How can a small helical protein grip a surface where hydrophobic patches lie among charged side chains? That is the problem posed by this site on a bacterial HTH hxlR-type domain-containing protein.

The target sequence is: METKLECTAPSVRLGEKNYPCTIAVAMDLIGGKWKAVILYHLKEGEKRFSELRKDLYSVTETTLSIQLKQLENDGLISKVVYGEKPPLVAIYSLTDLGKSFLPILDALTQWGNKIVLEKGTFLTE

The starting design is a three-helix minibinder of 67 residues: SREYIEELLRQIDEAIGNSEALSDVWFQTLIVKERIEADGSASESDIEDLEEYLERIEARLAELAAQ

Here is the predicted structure of the unmutated complex.
Amino acid sequence: METKLECTAPSVRLGEKNYPCTIAVAMDLIGGKWKAVILYHLKEGEKRFSELRKDLYSVTETTLSIQLKQLENDGLISKVVYGEKPPLVAIYSLTDLGKSFLPILDALTQWGNKIVLEKGTFLTE
Amino acid sequence: SREYIEELLRQIDEAIGNSEALSDVWFQTLIVKERIEADGSASESDIEDLEEYLERIEARLAELAAQ
């Protein structure tokens, strides 16, 4: 059984990309400011584009569309478009793979909360 | 088709004061643009019109956010 990676040289491949280890794969899939937060807002059910835009503080439509496309291409969310002609309704939801991230998201939240409790401030107004 | 592009313009006008509605029209405009680009049948003027609509909606959304 081949296991533990040292994260020092390209040692795994996903699609056309090589990565030093599976940690780098995970960060490519869900890293950055928006991707994990998008997945968080989909955990309770499907949403329209405008609902996700409203959920995310200060994101632009362009930035949101790029993030959603990347999550869709990576298989973490799916999009269903209703209608052949305008008005079109686009609905996003988590895939089974996206749902499998939710326990990891819970752990990330707990760790983030710990950091803020020790070194930051919760804004409650 | 050209019919879809004309309908998007009507929806922009109807949504002009409502940022949530404008965001939905923005995304619809993007969907239509991507479909006709992938189709390979897009005319240059249709793509230019859709790009102008995206920019117009973005400018209007910025105006509403500043209020």

The binder's second helix lies across target F49, near the charged R48 and E61. Its first helix meets a target loop containing K85, P86, P87 and L88, and its third reaches target E61 and T62. All structures and changes in binding here come from computation, not experiment. Each mutant is built from and compared with the working design, the best one so far.

## Q28→E

What happens when binder Q28→E puts a charge on the second helix? The mutant outperforms the starting design in silico and becomes the working design. Both side chains rest against target P87 and L88 and hydrogen-bond to the L88 backbone, so these contacts do not explain the gain. An acid may simply suit a site rich in lysine and arginine.

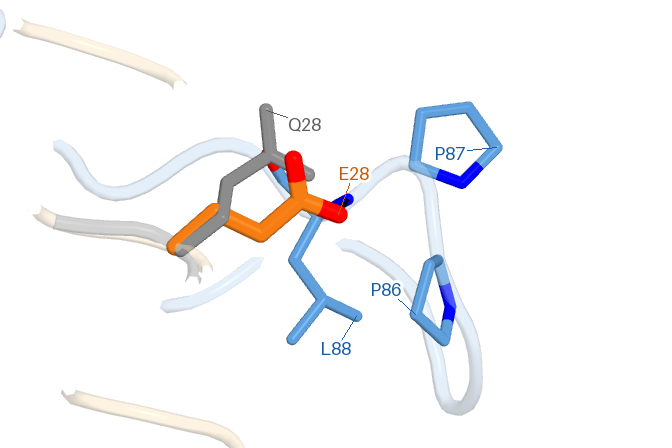
Binder Q28→E beside target P86, P87 and L88, with the old side chain gray, the new one orange and target residues blue. In every panel, a dashed line is a polar contact in that particular model; the text goes by what most predictions agree on, which may be fewer bonds.

## Y4→D, S23→D and L61→T

How does the binder respond to one substitution per helix, Y4→D, S23→D and L61→T? It underperforms badly in silico. In the working design, Y4 lies against target K85 and P86, S23 hydrogen-bonds to target E61, and L61 touches that same glutamate. The mutant cannot be placed reliably, and no single substitution can be blamed.

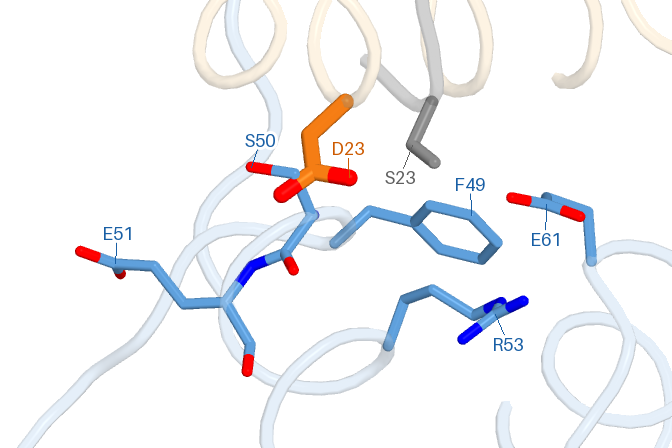
Binder S23→D overlaid on the working design's pose, near target F49, S50, R53 and E61.

## Y4→D and W26→F

What if Y4→D is paired with W26→F? This mutant underperforms in silico by a wide margin. Binder W26 spreads its broad ring over target F49, E61, T62 and S65. Changing it along with Y4 may disturb separate parts of the interface at once, but there is no dependable model of the complex to check.

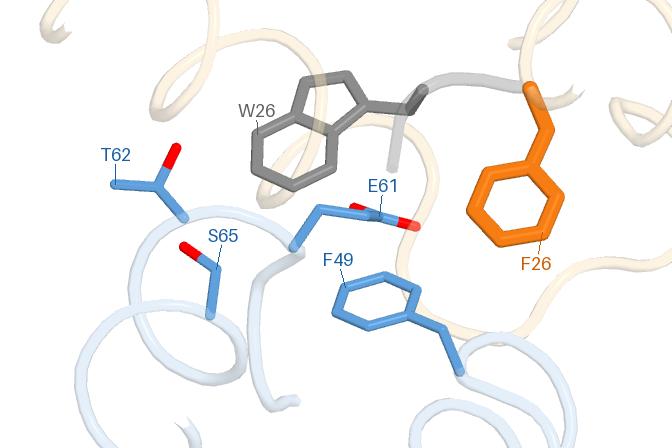
Binder W26→F overlaid on the working design's pose, near target F49, E61, T62 and S65.

## S43→T and E51→R

Do S43→T, in a binder loop, and E51→R, in its third helix, make a difference? They do: the mutant greatly underperforms in silico, and its placement becomes uncertain. Neither original residue keeps hold of the target, so direct contacts offer no explanation.

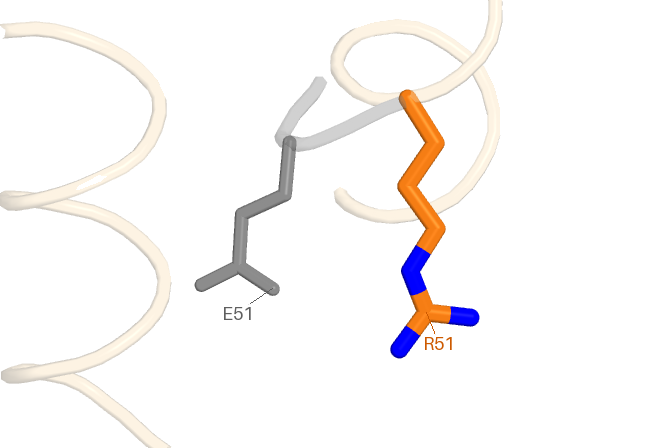
Binder E51→R, with no target residue close enough to draw.

## S1→P, F27→A and E52→R

What comes of combining S1→P, F27→A and E52→R? The mutant outperforms the working design in silico, and all three are carried forward. Binder F27 touches target F49, K79, A90 and Y92, whereas alanine reaches only F49. Binder positions 1 and 52 make no lasting contact before or after. Less bulk may let the second helix settle more comfortably, although the alanine's share of the gain is not isolated.

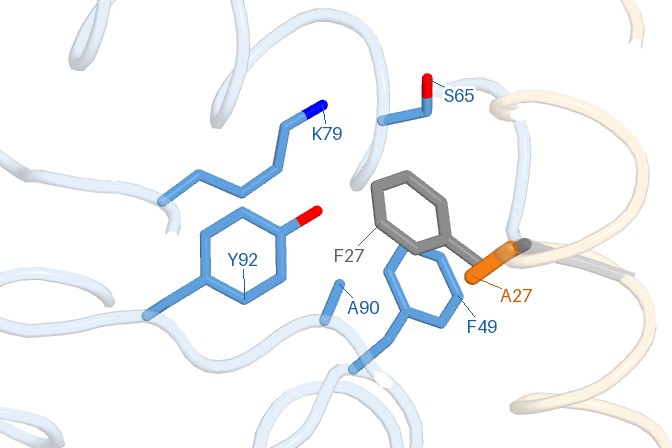
Binder F27→A among target F49, K79, A90 and Y92.

## L8→I, S23→D and W26→K

How do L8→I, S23→D and W26→K fare together? In silico they underperform severely, leaving no trustworthy pose. Binder L8 only grazes target P86, while S23 and W26 both meet target E61. Replacing the ring against target F49 with a flexible, charged lysine is a plausible cost, though the other substitutions may contribute.

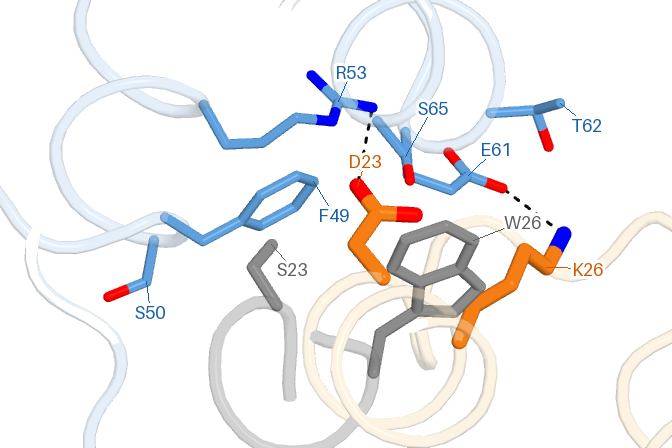
Binder S23→D and W26→K near target F49, R53, E61 and T62.

## S23→I

What does the hydrophobic substitution S23→I do alone? It underperforms in silico. The binder's serine touches target S50 and hydrogen-bonds to E61, whereas isoleucine reaches F49, S50 and R53 but cannot form that bond. Wider contact apparently does not make up for placing a nonpolar group among charged neighbors.

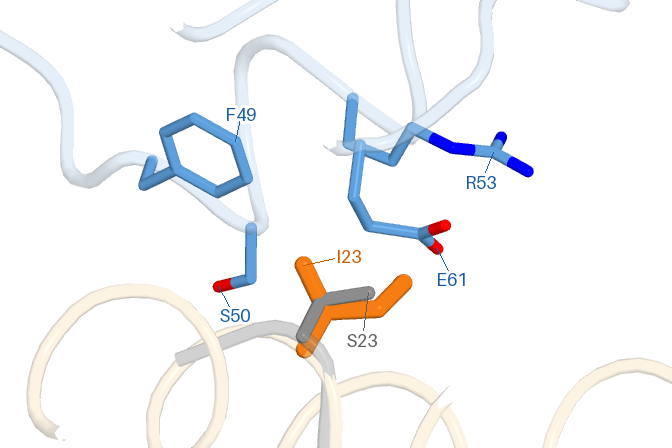
Binder S23→I beside target F49, S50, R53 and E61.

## S23→D and L61→T

And if the binder takes S23→D with L61→T? The pair outperforms the working design in silico, and both stay. Binder D23 reaches target F49, S50 and R53, as isoleucine does, but adds a salt bridge to R53. It gives up serine's hydrogen bond to target E61 and brings a like charge close to it. Meanwhile, binder T61 hydrogen-bonds to that glutamate, which leucine merely touches, so the substitutions may complement each other.

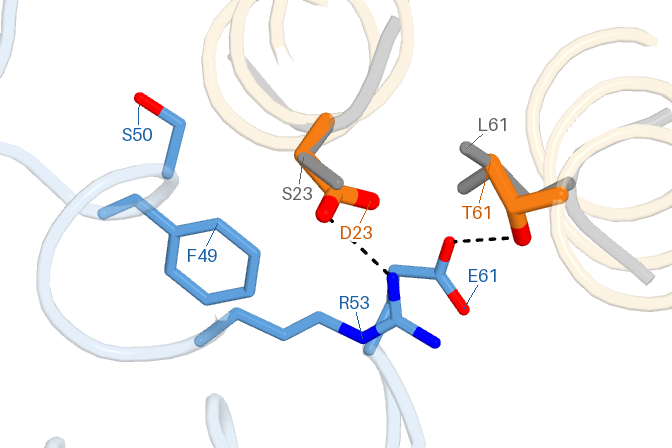
Binder S23→D and L61→T with target F49, S50, R53 and E61.

## D23→F, E28→Q and E34→K

What follows from D23→F, E28→Q and E34→K, all on the second helix? The mutant underperforms heavily in silico and has no reliable placement. Phenylalanine cannot keep the salt bridge to target R53, and lysine puts a positive charge where binder E34 brushes target K79. With the acid beside the target's proline loop also gone, a poorer charge match is a likely cause.

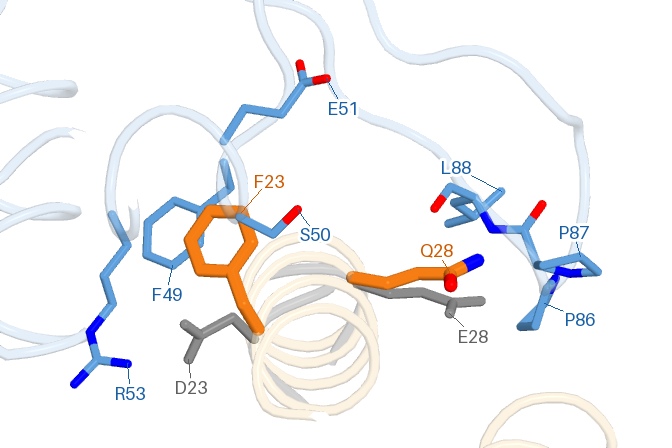
Binder D23→F and E28→Q overlaid on the working design's pose, near target F49, R53, P87 and L88.

## E34→S and E58→R

Where do E34→S and E58→R take the design? It underperforms sharply in silico, with no clear pose. Binder E34 has little contact to lose, but E58 lies against target E61 and hydrogen-bonds to T62. Arginine might seem a natural partner for that glutamate, yet its different shape or the more positive binder may outweigh any attraction.

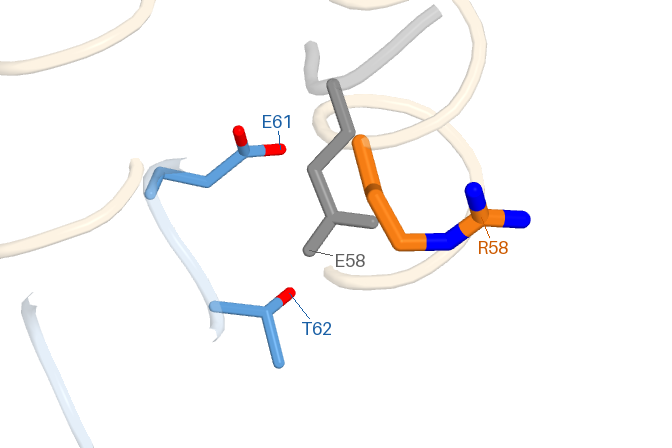
Binder E58→R beside target E61 and T62.

## D24→Q and R35→T

What is the effect of removing opposite charges through D24→Q and R35→T? The mutant strongly underperforms in silico. Binder D24 forms a salt bridge with target R48 and a hydrogen bond with S50, while the longer, neutral glutamine only skims them. Binder position 35 loses just glancing contacts, which makes the aspartate the likelier source of the loss.

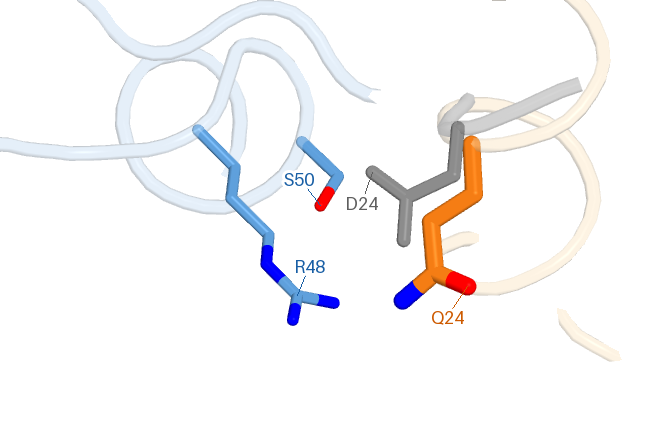
Binder D24→Q beside target R48 and S50.

## E20→R, I31→Y and V32→S

How does the interface take E20→R, I31→Y and V32→S? This combination underperforms by a long way in silico. In the working design, E20 pairs with target K54, I31 nestles against target V81 and L88, and V32 brushes target P86 and L88. Charge repulsion and a disrupted hydrophobic patch are both plausible, but the mutant's pose is too uncertain to tell.

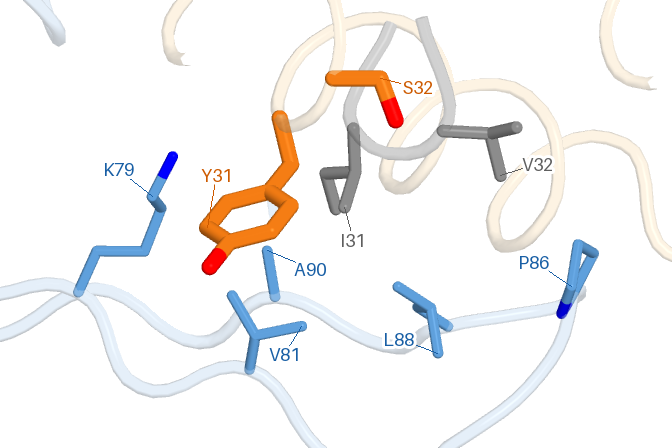
Binder I31→Y and V32→S near target V81, P86 and L88.

## E7→D, Q11→N and D24→N

Do the chemically modest substitutions E7→D, Q11→N and D24→N matter? Yes, the mutant underperforms greatly in silico. The shortened binder residues 7 and 11 keep their contacts with the target's prolines. Binder N24 still hydrogen-bonds to target S50 but loses the salt bridge to R48. Although binder E34 gains a bridge to target K79, the result again suggests that the charge at position 24 is important.

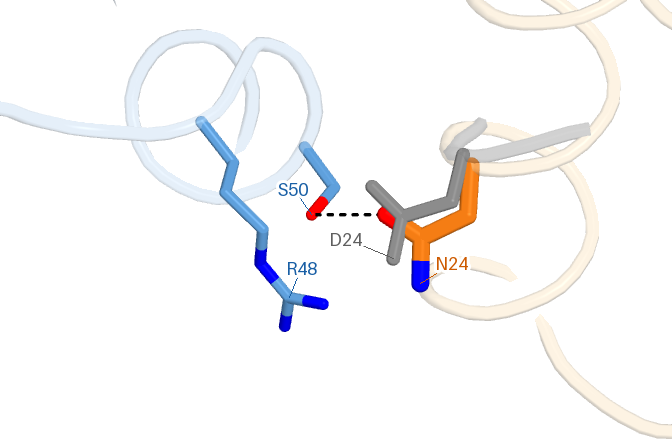
Binder D24→N beside target R48 and S50.

## W26→F

What does W26→F do by itself? It performs about the same in silico, so the working design keeps tryptophan. Phenylalanine retains target F49 and E61 while losing T62 and S65, and a few contacts shift elsewhere. An aromatic ring against F49 may supply most of what this position needs.

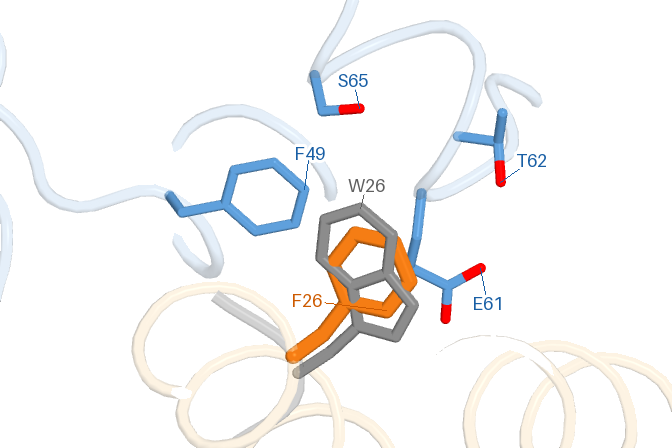
Binder W26→F beside target F49, E61, T62 and S65.

## E28→K and E58→K

What if E28→K and E58→K reverse two binder charges? In silico, the mutant underperforms drastically and finds no convincing pose. Binder E28 hydrogen-bonds to the backbone of target L88, and binder E58 to target T62. Lysine's charged tip cannot accept hydrogen bonds, and the site's basic residues may also repel it.

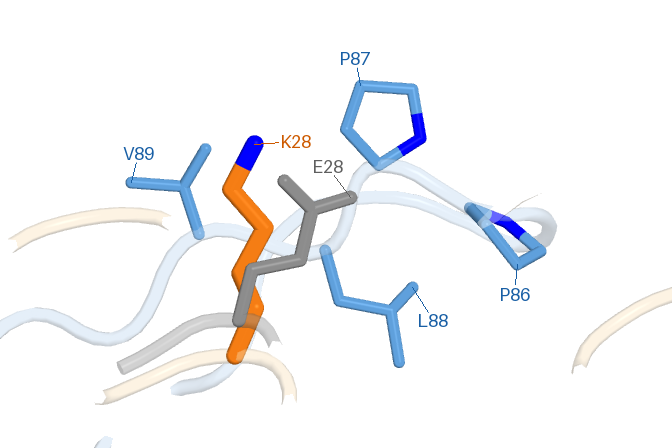
Binder E28→K beside target P86, P87, L88 and V89.

## A27→I, E34→F and E58→V

How does a more hydrophobic binder, with A27→I, E34→F and E58→V, compare? It underperforms by a large margin in silico. Isoleucine adds branched bulk beside target F49, phenylalanine removes an acid near target K79, and valine cannot keep the hydrogen bond to target T62. Without a reliable pose, these possible costs cannot be separated.

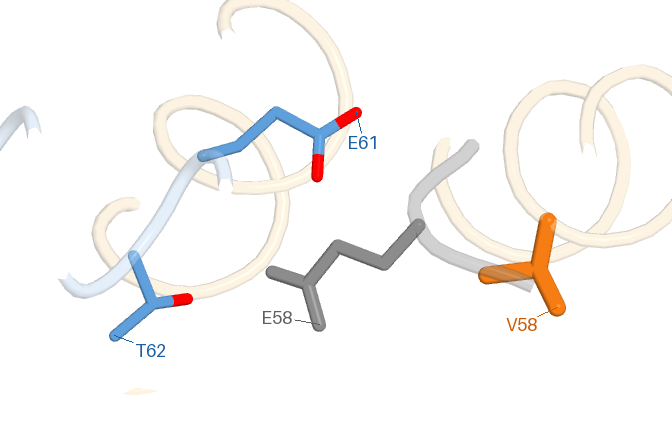
Binder E58→V overlaid on the working design's pose, near target E61 and T62.

## Y4→D and E20→D

What happens when Y4→D comes with E20→D? The mutant outperforms the working design in silico, and both are kept. Binder D4 preserves tyrosine's contacts with target K85 and P86 and adds a salt bridge to K85, while the shorter D20 still pairs with target K54. The new bridge may explain the gain, though neither substitution is tested alone. Y4→D, S23→D and L61→T, unfavorable together earlier, now coexist, so their value appears to depend on the surrounding sequence.

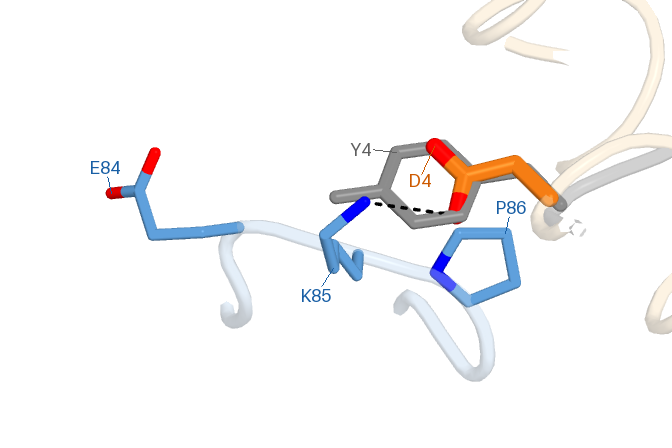
Binder Y4→D beside target E84, K85 and P86.

## K33→M

Does K33→M, on the binder's second helix, change anything? The mutant underperforms in silico, and lysine stays. Neither side chain holds a steady contact with the target, so the interface leaves this result unexplained.

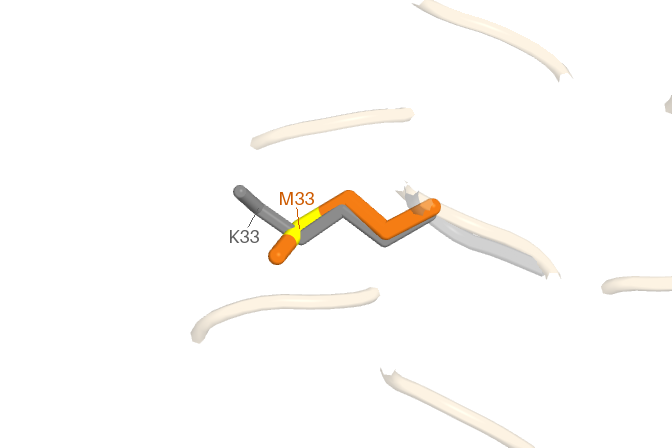
Binder K33→M, with no target residue close enough to draw.

## What this target wants

The best design carries S1→P, Y4→D, E20→D, S23→D, F27→A, Q28→E, E52→R and L61→T. It far outperforms the starting design in silico, and its interface is modelled with confidence.

Its sequence is: PREDIEELLRQIDEAIGNSDALDDVWAETLIVKERIEADGSASESDIEDLERYLERIEARTAELAAQ

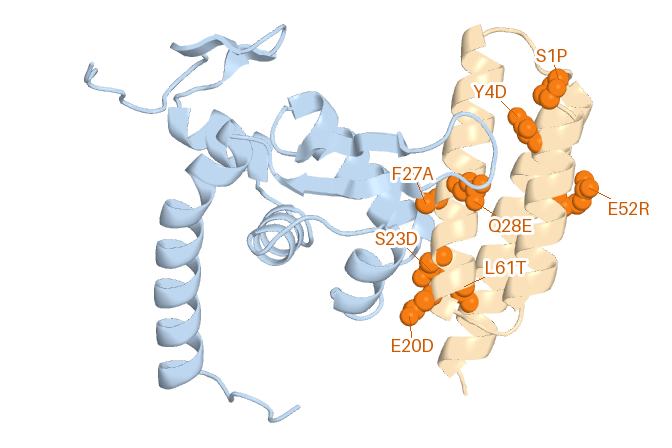
The final complex, with the target pale blue, the binder pale orange and side chains that differ from the start as orange spheres.

The predictions favor acidic side chains facing the target's basic ones. Binder D24, paired with target R48 and S50, looks especially important, since both mutants that neutralize it fall far behind. Binder D4, D20, D23 and E34 form salt bridges with target K85, K54, R53 and K69, respectively. Hydrogen bonds link binder E28, E58 and T61 to the target's L88 backbone, T62 and E61.

Among these polar contacts, the predictions favor an aromatic ring at binder position 26 and probably a small residue at 27, both against target F49. Aliphatic side chains at 31 and 32 cover target V81, L88 and P86.

They disfavor a hydrophobic residue at binder position 23 and combinations that turn interface acids into basic or nonpolar residues. Most of this evidence comes from grouped substitutions, and even positions without target contacts can shift predicted binding, so each preference needs checking in the sequence where it will be used.